Redesigning an antibody Fv against a Luteimonas DUF2188 protein

The target, a DUF2188 domain-containing protein from Luteimonas (possibly one domain of it): MERNLVVIEPAPTGWRVADDLAGSDTFATKAKAILAAYALASERQQRTGRAVAIKMPDGWGGTMVVGAEA

The starting antibody Fv: VH: QVQLVQSGAEVKKPGSSVKVSCKASGGSSSIHSLSWVRQAPGQGLEWMGRIVLTNGRTNYAQKFQGRVTITADESTSTAYMELSSLRSEDTAVYYCASFVITRLGTVTEEMIWGQGTMVTVSS VL: DIQMTQSPSSLSASVGDRVTITCRASQGIYDDLAWYQQKPGKAPKLLIYDATSLQTGVPSRFSGSGSGTDFTFTISSLQPEDIATYYCQQMKKLPSTFGGGTKVEIK

The two are predicted to dock like this:
Amino acid sequence: MERNLVVIEPAPTGWRVADDLAGSDTFATKAKAILAAYALASERQQRTGRAVAIKMPDGWGGTMVVGAEA
Amino acid sequence: QVQLVQSGAEVKKPGSSVKVSCKASGGSSSIHSLSWVRQAPGQGLEWMGRIVLTNGRTNYAQKFQGRVTITADESTSTAYMELSSLRSEDTAVYYCASFVITRLGTVTEEMIWGQGTMVTVSS
Amino acid sequence: DIQMTQSPSSLSASVGDRVTITCRASQGIYDDLAWYQQKPGKAPKLLIYDATSLQTGVPSRFSGSGSGTDFTFTISSLQPEDIATYYCQQMKKLPSTFGGGTKVEIK
Repeated sequence: MERNLVVIEPAPTGWRVADDLAGSDTFATKAKAILAAYALASERQQRTGRAVAIKMPDGWGGTMVVGAEA
Repeated sequence: QVQLVQSGAEVKKPGSSVKVSCKASGGSSSIHSLSWVRQAPGQGLEWMGRIVLTNGRTNYAQKFQGRVTITADESTSTAYMELSSLRSEDTAVYYCASFVITRLGTVTEEMIWGQGTMVTVSS
Repeated sequence: DIQMTQSPSSLSASVGDRVTITCRASQGIYDDLAWYQQKPGKAPKLLIYDATSLQTGVPSRFSGSGSGTDFTFTISSLQPEDIATYYCQQMKKLPSTFGGGTKVEIK
């Protein structure tokens, strides 16, 4: 089964939102990157009918994976 | 809103183990990562470890590696921290804390803390 | 591990004074820093996340600044209810680490 994953990760001057099936964009703030990641994941989930996950910072210095819905 | 409610205070003997619980309510599906942080009397905050609730992955501070075990029970929305081989210096208040991201018009980050569990290790 | 050096360890100030607390990270953490307030017998309360973002419901007299390794927390006009211990926390890299704390008192 193919994994649908959007990744939020640090970049030199902000936050990168990367898609394993598409390119990446960089955002000045973590909040903007999170919004963009949910929008991207939601749009792909709507288009493909498959669950899309988001990997993001967990607030403790590690990462966590969340679902795109809601 | 999300609340974290911890189990009650415990008095333990040296060499024993303690297991503290942390139950999430009021939106527990929004909790994805949970840490345990302790504070000895009159001292600062010390991160012990965390669990990613979606896959059970744990990471522990080096100081506690081998003595701490963090687990979660999805069916009861409850996380646990077990500390073994207790010593007097393990006397502390133990907190669970969860990072929560809320998406309502904008994104806000929140850290929700339990009320703390006092663990006293004495002969 | 990233060490957080917080100063001062304690301070006394009068109501209405500007209070400044600093944290320095042993390596770059960009803006992945939080500030907490803790009153005796209570859990820590998040005041500021991402170095500068004020948590919902936190009075505007609290602010944070800085990025990289040097961070400042400011109370623009100290109030009696601000008596507490304040902590910084880096959230960039596991293990998460806290500053040693700053006890703030009213003289």

The site spans a target helix bearing Lys30, Ala31, Ile34, Leu35 and Tyr38, a loop from Asp58 to Gly62, and the strand from Thr63 to Val66. The loop's Trp60 sits among residues of both antibody chains. HC and LC mark heavy- and light-chain residues, numbered sequentially along each chain; all others belong to the target. Each mutant is made from, and compared with, the template, meaning the best design so far. Every structure and outcome here is computed, not measured.

1. Problem: What does LC Tyr30Arg + LC Ser96Ala do? Solution: The modelled interaction gets much stronger, and this mutant becomes the template. In CDR-L1, tyrosine lay against Gly14 and hydrogen-bonded to the Thr13 backbone; arginine bonds to the backbones of Ala11 and Gly14. Its long, flexible side chain may suit exposed carbonyls. LC Ala96 keeps serine's contact with Trp60 without a hydroxyl to bury. Either substitution could account for the gain.

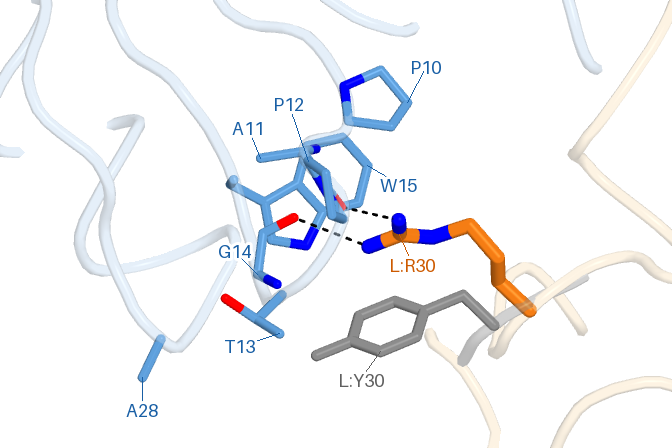
LC Tyr30Arg beside target Ala11, Thr13 and Gly14, with the old side chain gray, the new one orange and target residues blue. The close-ups each come from a single predicted structure, whose polar contacts are dashed; the description keeps to bonds found in a majority of the models.

2. Problem: How does HC Gly105Asp + HC Glu109Ile fare? Solution: It ranks far lower. In CDR-H3, HC Glu109 formed a salt bridge with Lys30, whereas isoleucine merely rests against Lys30 and Ile34. Neither residue at HC 105 has a steady target contact, so the lost charge pairing is a plausible cost.

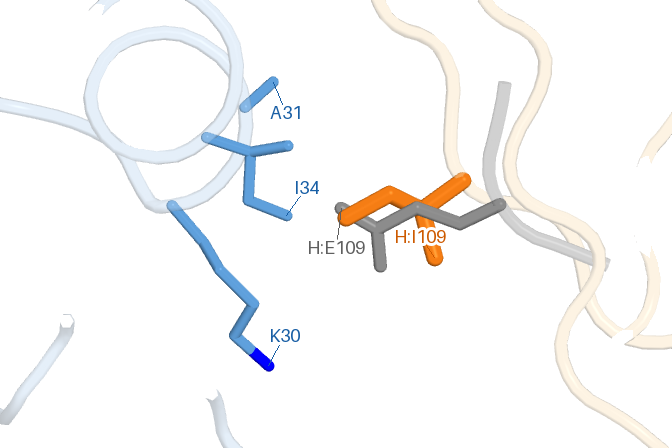
HC Glu109Ile with target Lys30, Ala31 and Ile34.

3. Problem: What about HC His32Leu + HC Glu109Ile? Solution: By the model, binding is far less likely. The template's HC His32, in CDR-H1, touches Val66, and isoleucine again cannot form the Lys30 salt bridge. The mutant has no reliable placement, so its contacts cannot be read.

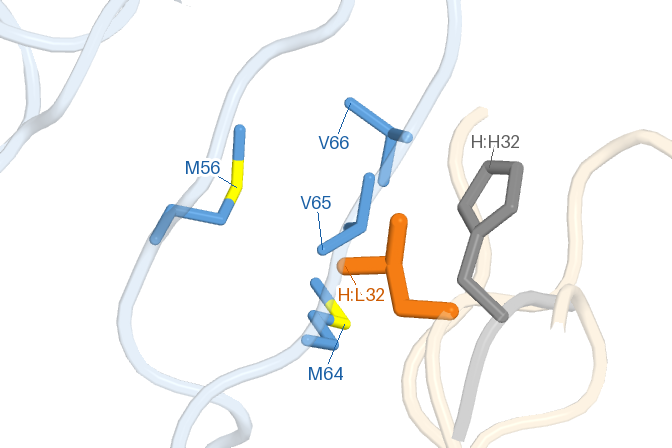
HC His32Leu, overlaid on the template's pose, near target Met64 and Val66.

4. Problem: What follows from HC Gly105Asp + HC Glu109Ile + LC Met91His? Solution: The ranking is about level, and the template stays. HC Ile109 trades the salt bridge for contact with Ile34. In CDR-L3, histidine lies against Gly59 and Trp60 as methionine did, but loses the backbone bond to Gly61. Only LC His91 separates this from mutant 2, so it appears to offset that loss, perhaps because its ring suits tryptophan.

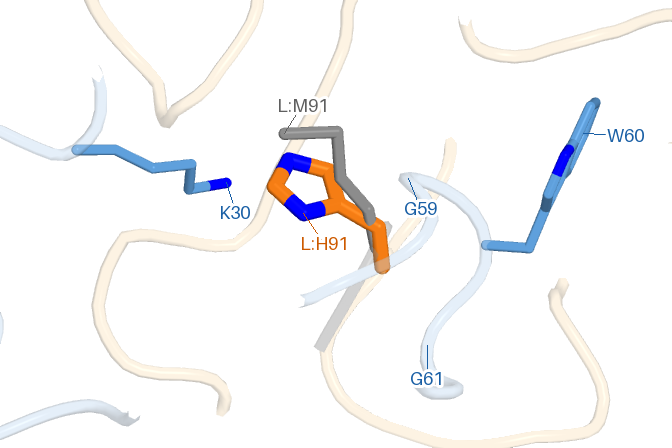
LC Met91His beside target Gly59, Trp60 and Gly61.

5. Problem: Does HC Ser35Thr + HC Val52Phe help? Solution: The mutant ranks much lower and cannot be placed with confidence. HC Ser35 touched and hydrogen-bonded to Trp60, while HC Val52, in CDR-H2, met Met64. Both replacements are larger, which suggests crowding.

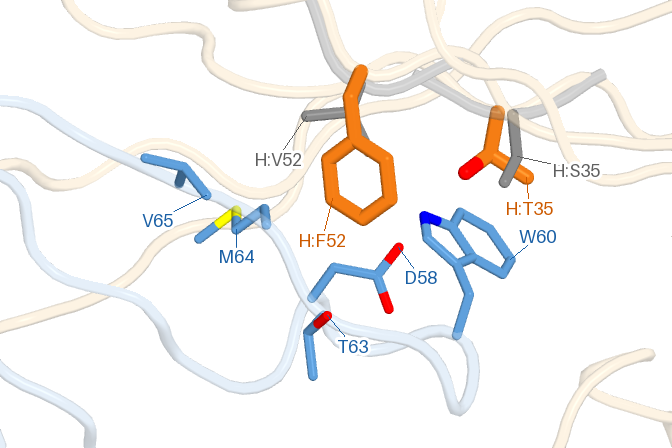
HC Ser35Thr + HC Val52Phe, overlaid on the template's pose, near target Trp60 and Met64.

6. Problem: And HC Ser35Arg + HC Val52Ile? Solution: Predicted binding is again far less likely, with no dependable pose. Isoleucine is a modest enlargement beside Met64, but arginine brings bulk and charge to the space around Trp60, making it the likelier culprit.

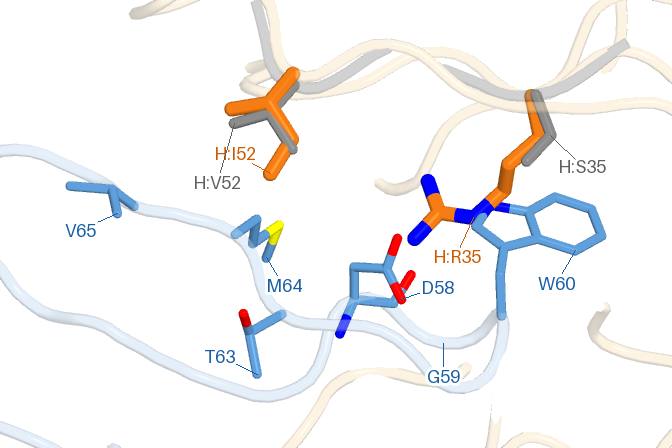
HC Ser35Arg + HC Val52Ile, overlaid on the template's pose, near target Asp58, Trp60 and Met64.

7. Problem: What comes of HC Arg57Thr + HC Val107Phe + LC Arg30Val? Solution: The modelled interaction gets much weaker. HC Thr57 loses arginine's hydrogen bonds to Thr63, and LC Val30 loses those to Ala11 and Gly14. On the helix, HC 107 shifts from Ile34 and Leu35 to Leu35 and Tyr38, possibly displacing HC Arg103, which leaves Tyr38. The separate costs are unknown.

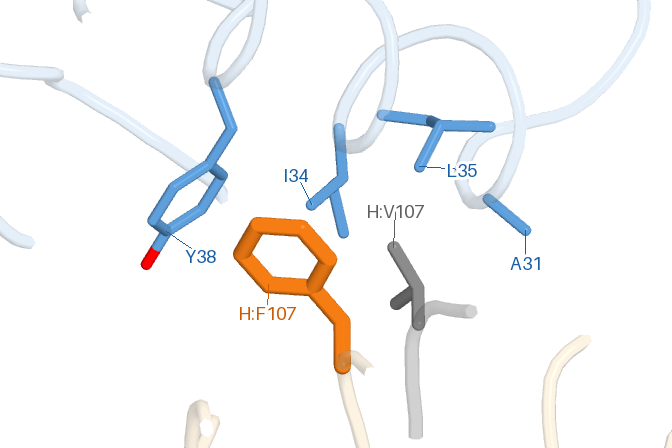
HC Val107Phe against target Ile34, Leu35 and Tyr38.

8. Problem: Where does HC Thr54Ile + HC Glu109Ile + LC Thr52Ser rank? Solution: Far below the template. HC Thr54 hydrogen-bonded to the Val65 backbone; isoleucine has no hydroxyl and only grazes that residue. HC Ile109 meets Ala31 and Ile34 instead of pairing with Lys30, and LC 52 stays off the target. Nonpolar contact seems a poor exchange for these polar links.

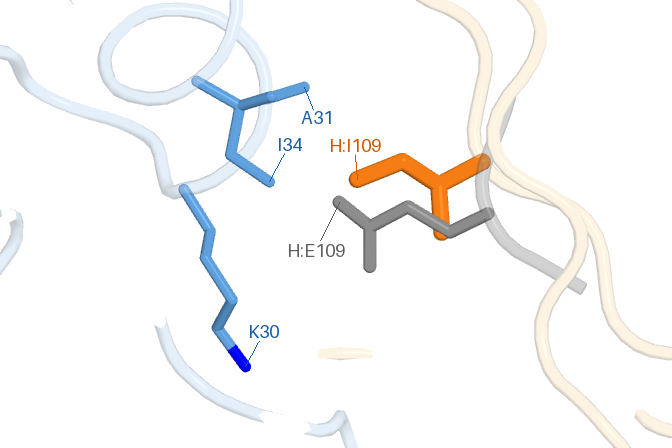
HC Glu109Ile near target Lys30, Ala31 and Ile34.

9. Problem: How does HC His32Tyr + HC Arg50Phe + LC Asp50Glu + LC Ala96Tyr compare? Solution: It is much less likely to bind, by the model, and its position is uncertain. Phenylalanine cannot reproduce HC Arg50's salt bridge with Asp58 or its bond to the Thr63 backbone, and LC Tyr96 may crowd Trp60. The other substitutions alter partners of Val66 and Lys30, so no single cause stands out.

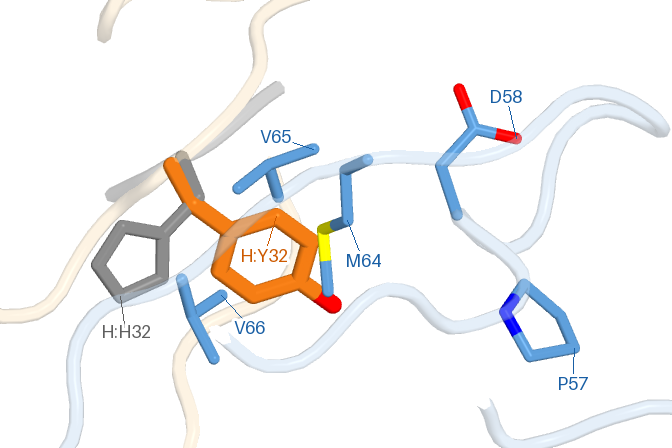
HC His32Tyr, overlaid on the template's pose, near target Met64 and Val66.

10. Problem: What happens with HC Ser33Gly + LC Leu94Val? Solution: The ranking drops steeply, and no convincing pose emerges. Glycine lacks the hydroxyl with which HC Ser33 can bond to Asp58. LC Leu94 lay along Trp60, Gly61 and Gly62, with a backbone bond to Gly61; the shorter valine may fit that loop less well.

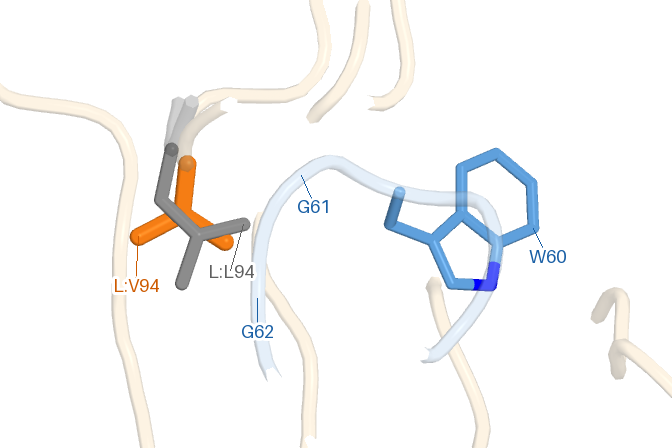
LC Leu94Val, overlaid on the template's pose, beside target Trp60, Gly61 and Gly62.

11. Problem: What is the effect of HC Ser35Leu + HC Arg57Ser + LC Lys92Gln? Solution: The mutant ranks far lower, without a trustworthy placement. The template's HC Arg57 bonds to Thr63, while LC Lys92 only brushes Gly61. Threonine, arginine and leucine at HC 35 have all accompanied this result, suggesting little spare room beside Trp60, though none was tested alone.

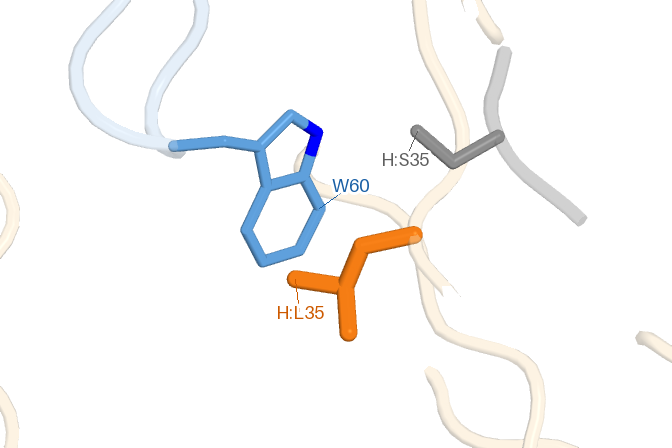
HC Ser35Leu next to target Trp60.

12. Problem: Is HC His32Met + HC Phe99Leu + LC Met91Thr + LC Lys93Leu an improvement? Solution: No, the modelled interaction gets weaker. HC Met32 keeps Val66, and LC 93 remains marginal. However, HC Leu99 loses Gly59, LC Thr91 loses Trp60, and LC Asp50's salt bridge with Lys30 disappears. The smaller side chains may cover the loop less fully.

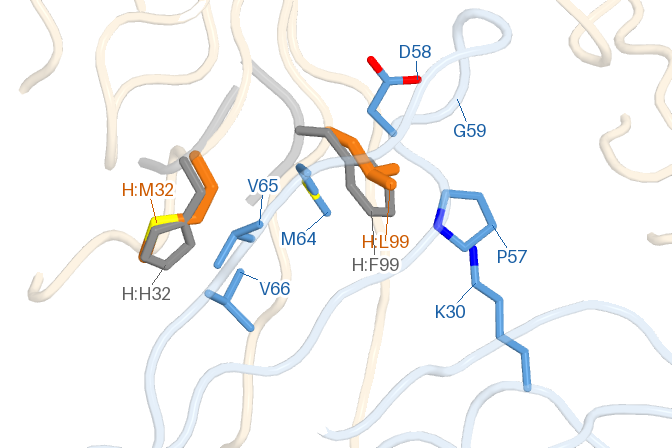
HC Phe99Leu + HC His32Met near target Asp58, Gly59, Met64 and Val66.

13. Problem: What does HC Arg57Asp + HC Arg103Lys + HC Met111Ile + LC Lys93Asp do? Solution: It ranks higher and becomes the template. HC Lys103 keeps Tyr38, HC Ile111 keeps Trp60, and LC Asp93 still only skims the loop. HC Asp57 gives up the Thr63 bonds, which therefore seem dispensable. HC Ser33 gains a hydrogen bond to Trp60 as HC Ser35 loses its own. These contacts do not clearly explain the gain.

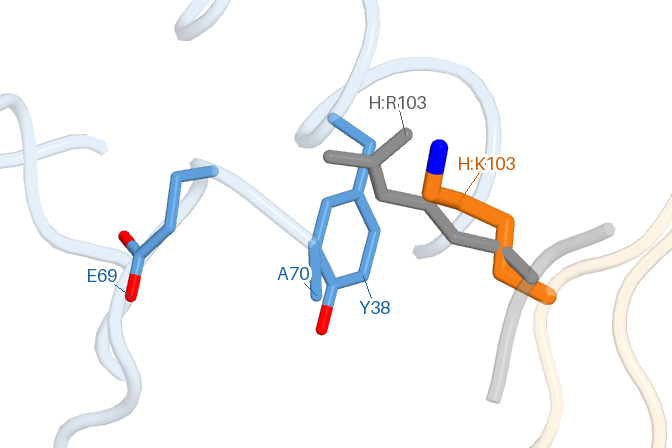
HC Arg103Lys near target Tyr38, Glu69 and Ala70.

14. Problem: How about LC Asp50His + LC Ala96Ile? Solution: The model makes binding far less likely and finds no settled pose. Histidine removes the CDR-L2 negative charge that paired with Lys30. Isoleucine, like tyrosine earlier, may be too large for LC 96 beside Trp60.

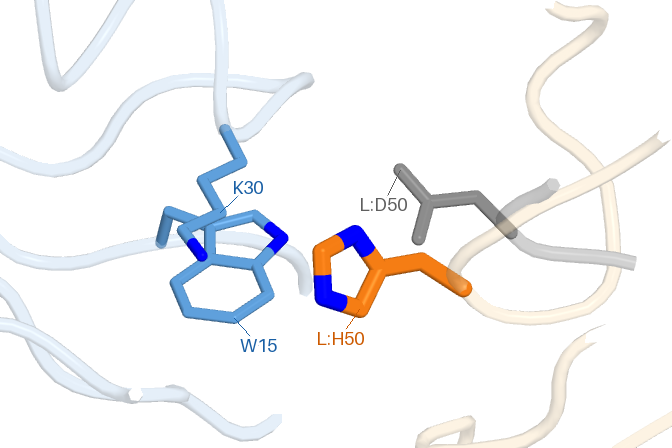
LC Asp50His near target Trp15 and Lys30.

15. Problem: What results from HC His32Leu + LC Met91His + LC Lys92Tyr? Solution: The modelled interaction gets stronger, giving a new template. HC Leu32 keeps nonpolar Met64 but leaves Val66, which HC Thr54 picks up. LC His91 loses Gly59 while retaining Trp60 and the Gly61 backbone bond; LC Tyr92 stays peripheral. HC Ser35 regains its bond to Trp60. Mutant 4 hints that histidine contributes, but the credit cannot be divided here.

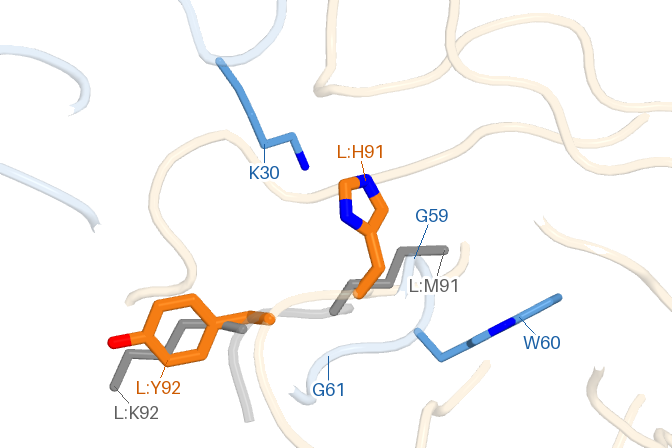
LC Met91His + LC Lys92Tyr beside target Gly59, Trp60 and Gly61.

16. Problem: Where does HC Ser30Thr + HC Thr54Ile + HC Lys103Arg land? Solution: It ranks much lower. HC Ile54 still touches Val66 but, as in mutant 8, lacks the Val65 backbone bond. HC Arg103 moves to Leu35, abandoning lysine's contact with Tyr38 and bond to the Ala70 backbone. HC 30 has no steady contact either way, so the lost bonds are plausible causes.

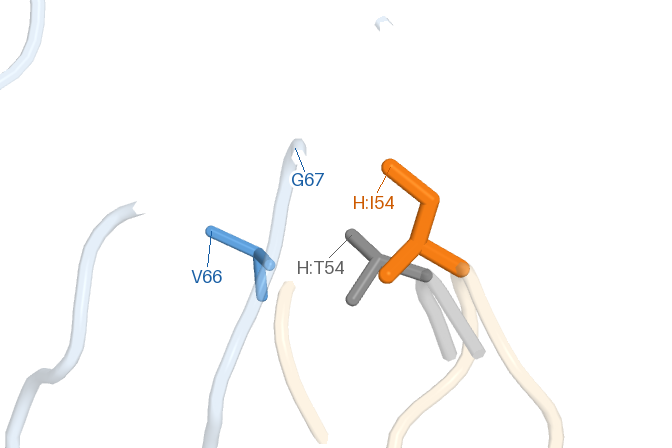
HC Thr54Ile near target Val66 and Gly67, with the template overlaid on the mutant's pose.

17. Problem: What does HC Arg50Tyr + LC Tyr49Val change? Solution: Predicted binding gets weaker. HC Tyr50 keeps Trp60 but replaces the Asp58 salt bridge with a hydrogen bond and loses the Thr63 backbone. In the framework, LC Val49 loses tyrosine's bond to the Gly59 backbone. Both substitutions plausibly loosen the hold on the loop.

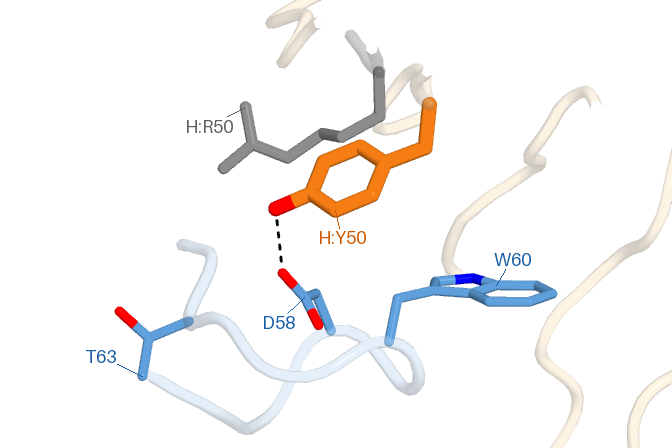
HC Arg50Tyr among target Asp58, Trp60 and Thr63.

The best design is mutant 15, which carries the substitutions of mutants 1, 13 and 15. It ranks far above the start, with a confidently predicted interface.

Its sequence: VH: QVQLVQSGAEVKKPGSSVKVSCKASGGSSSILSLSWVRQAPGQGLEWMGRIVLTNGDTNYAQKFQGRVTITADESTSTAYMELSSLRSEDTAVYYCASFVITKLGTVTEEIIWGQGTMVTVSS VL: DIQMTQSPSSLSASVGDRVTITCRASQGIRDDLAWYQQKPGKAPKLLIYDATSLQTGVPSRFSGSGSGTDFTFTISSLQPEDIATYYCQQHYDLPATFGGGTKVEIK

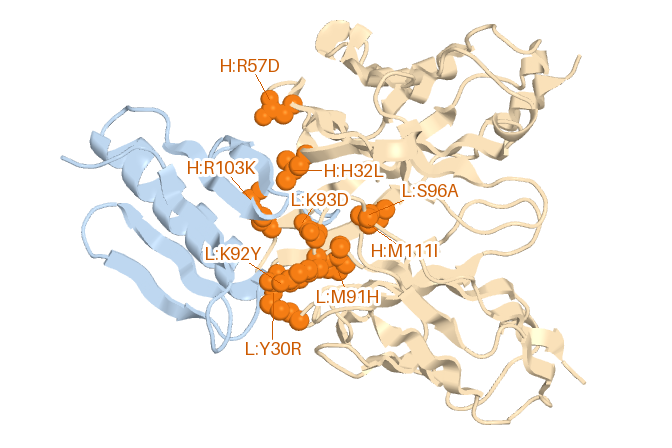
The final complex, with the target pale blue, the binder pale orange and side chains that differ from the start as orange spheres.

The predictions favor a close-fitting pocket for target Trp60: small residues at HC Ser33, HC Ser35 and LC Ala96, with HC Phe99, HC Ile111, LC His91 and LC Leu94 around the loop. They favor complementary charges, with HC Arg50 facing Asp58, and HC Glu109 and LC Asp50 facing Lys30. Aliphatic side chains suit the nonpolar patches, HC Leu32 and HC Val52 on Met64 and HC Ile101 and HC Val107 on the helix. Exposed backbone suits hydrogen-bonding partners such as HC Thr54, HC Lys103 and LC Tyr49. Since the substitutions came in groups, these preferences are inferences, but the models argue against enlarging HC 35 or LC 96, shrinking the residues that cover the loop, and trading salt bridges or the HC 54 hydroxyl for nonpolar contact.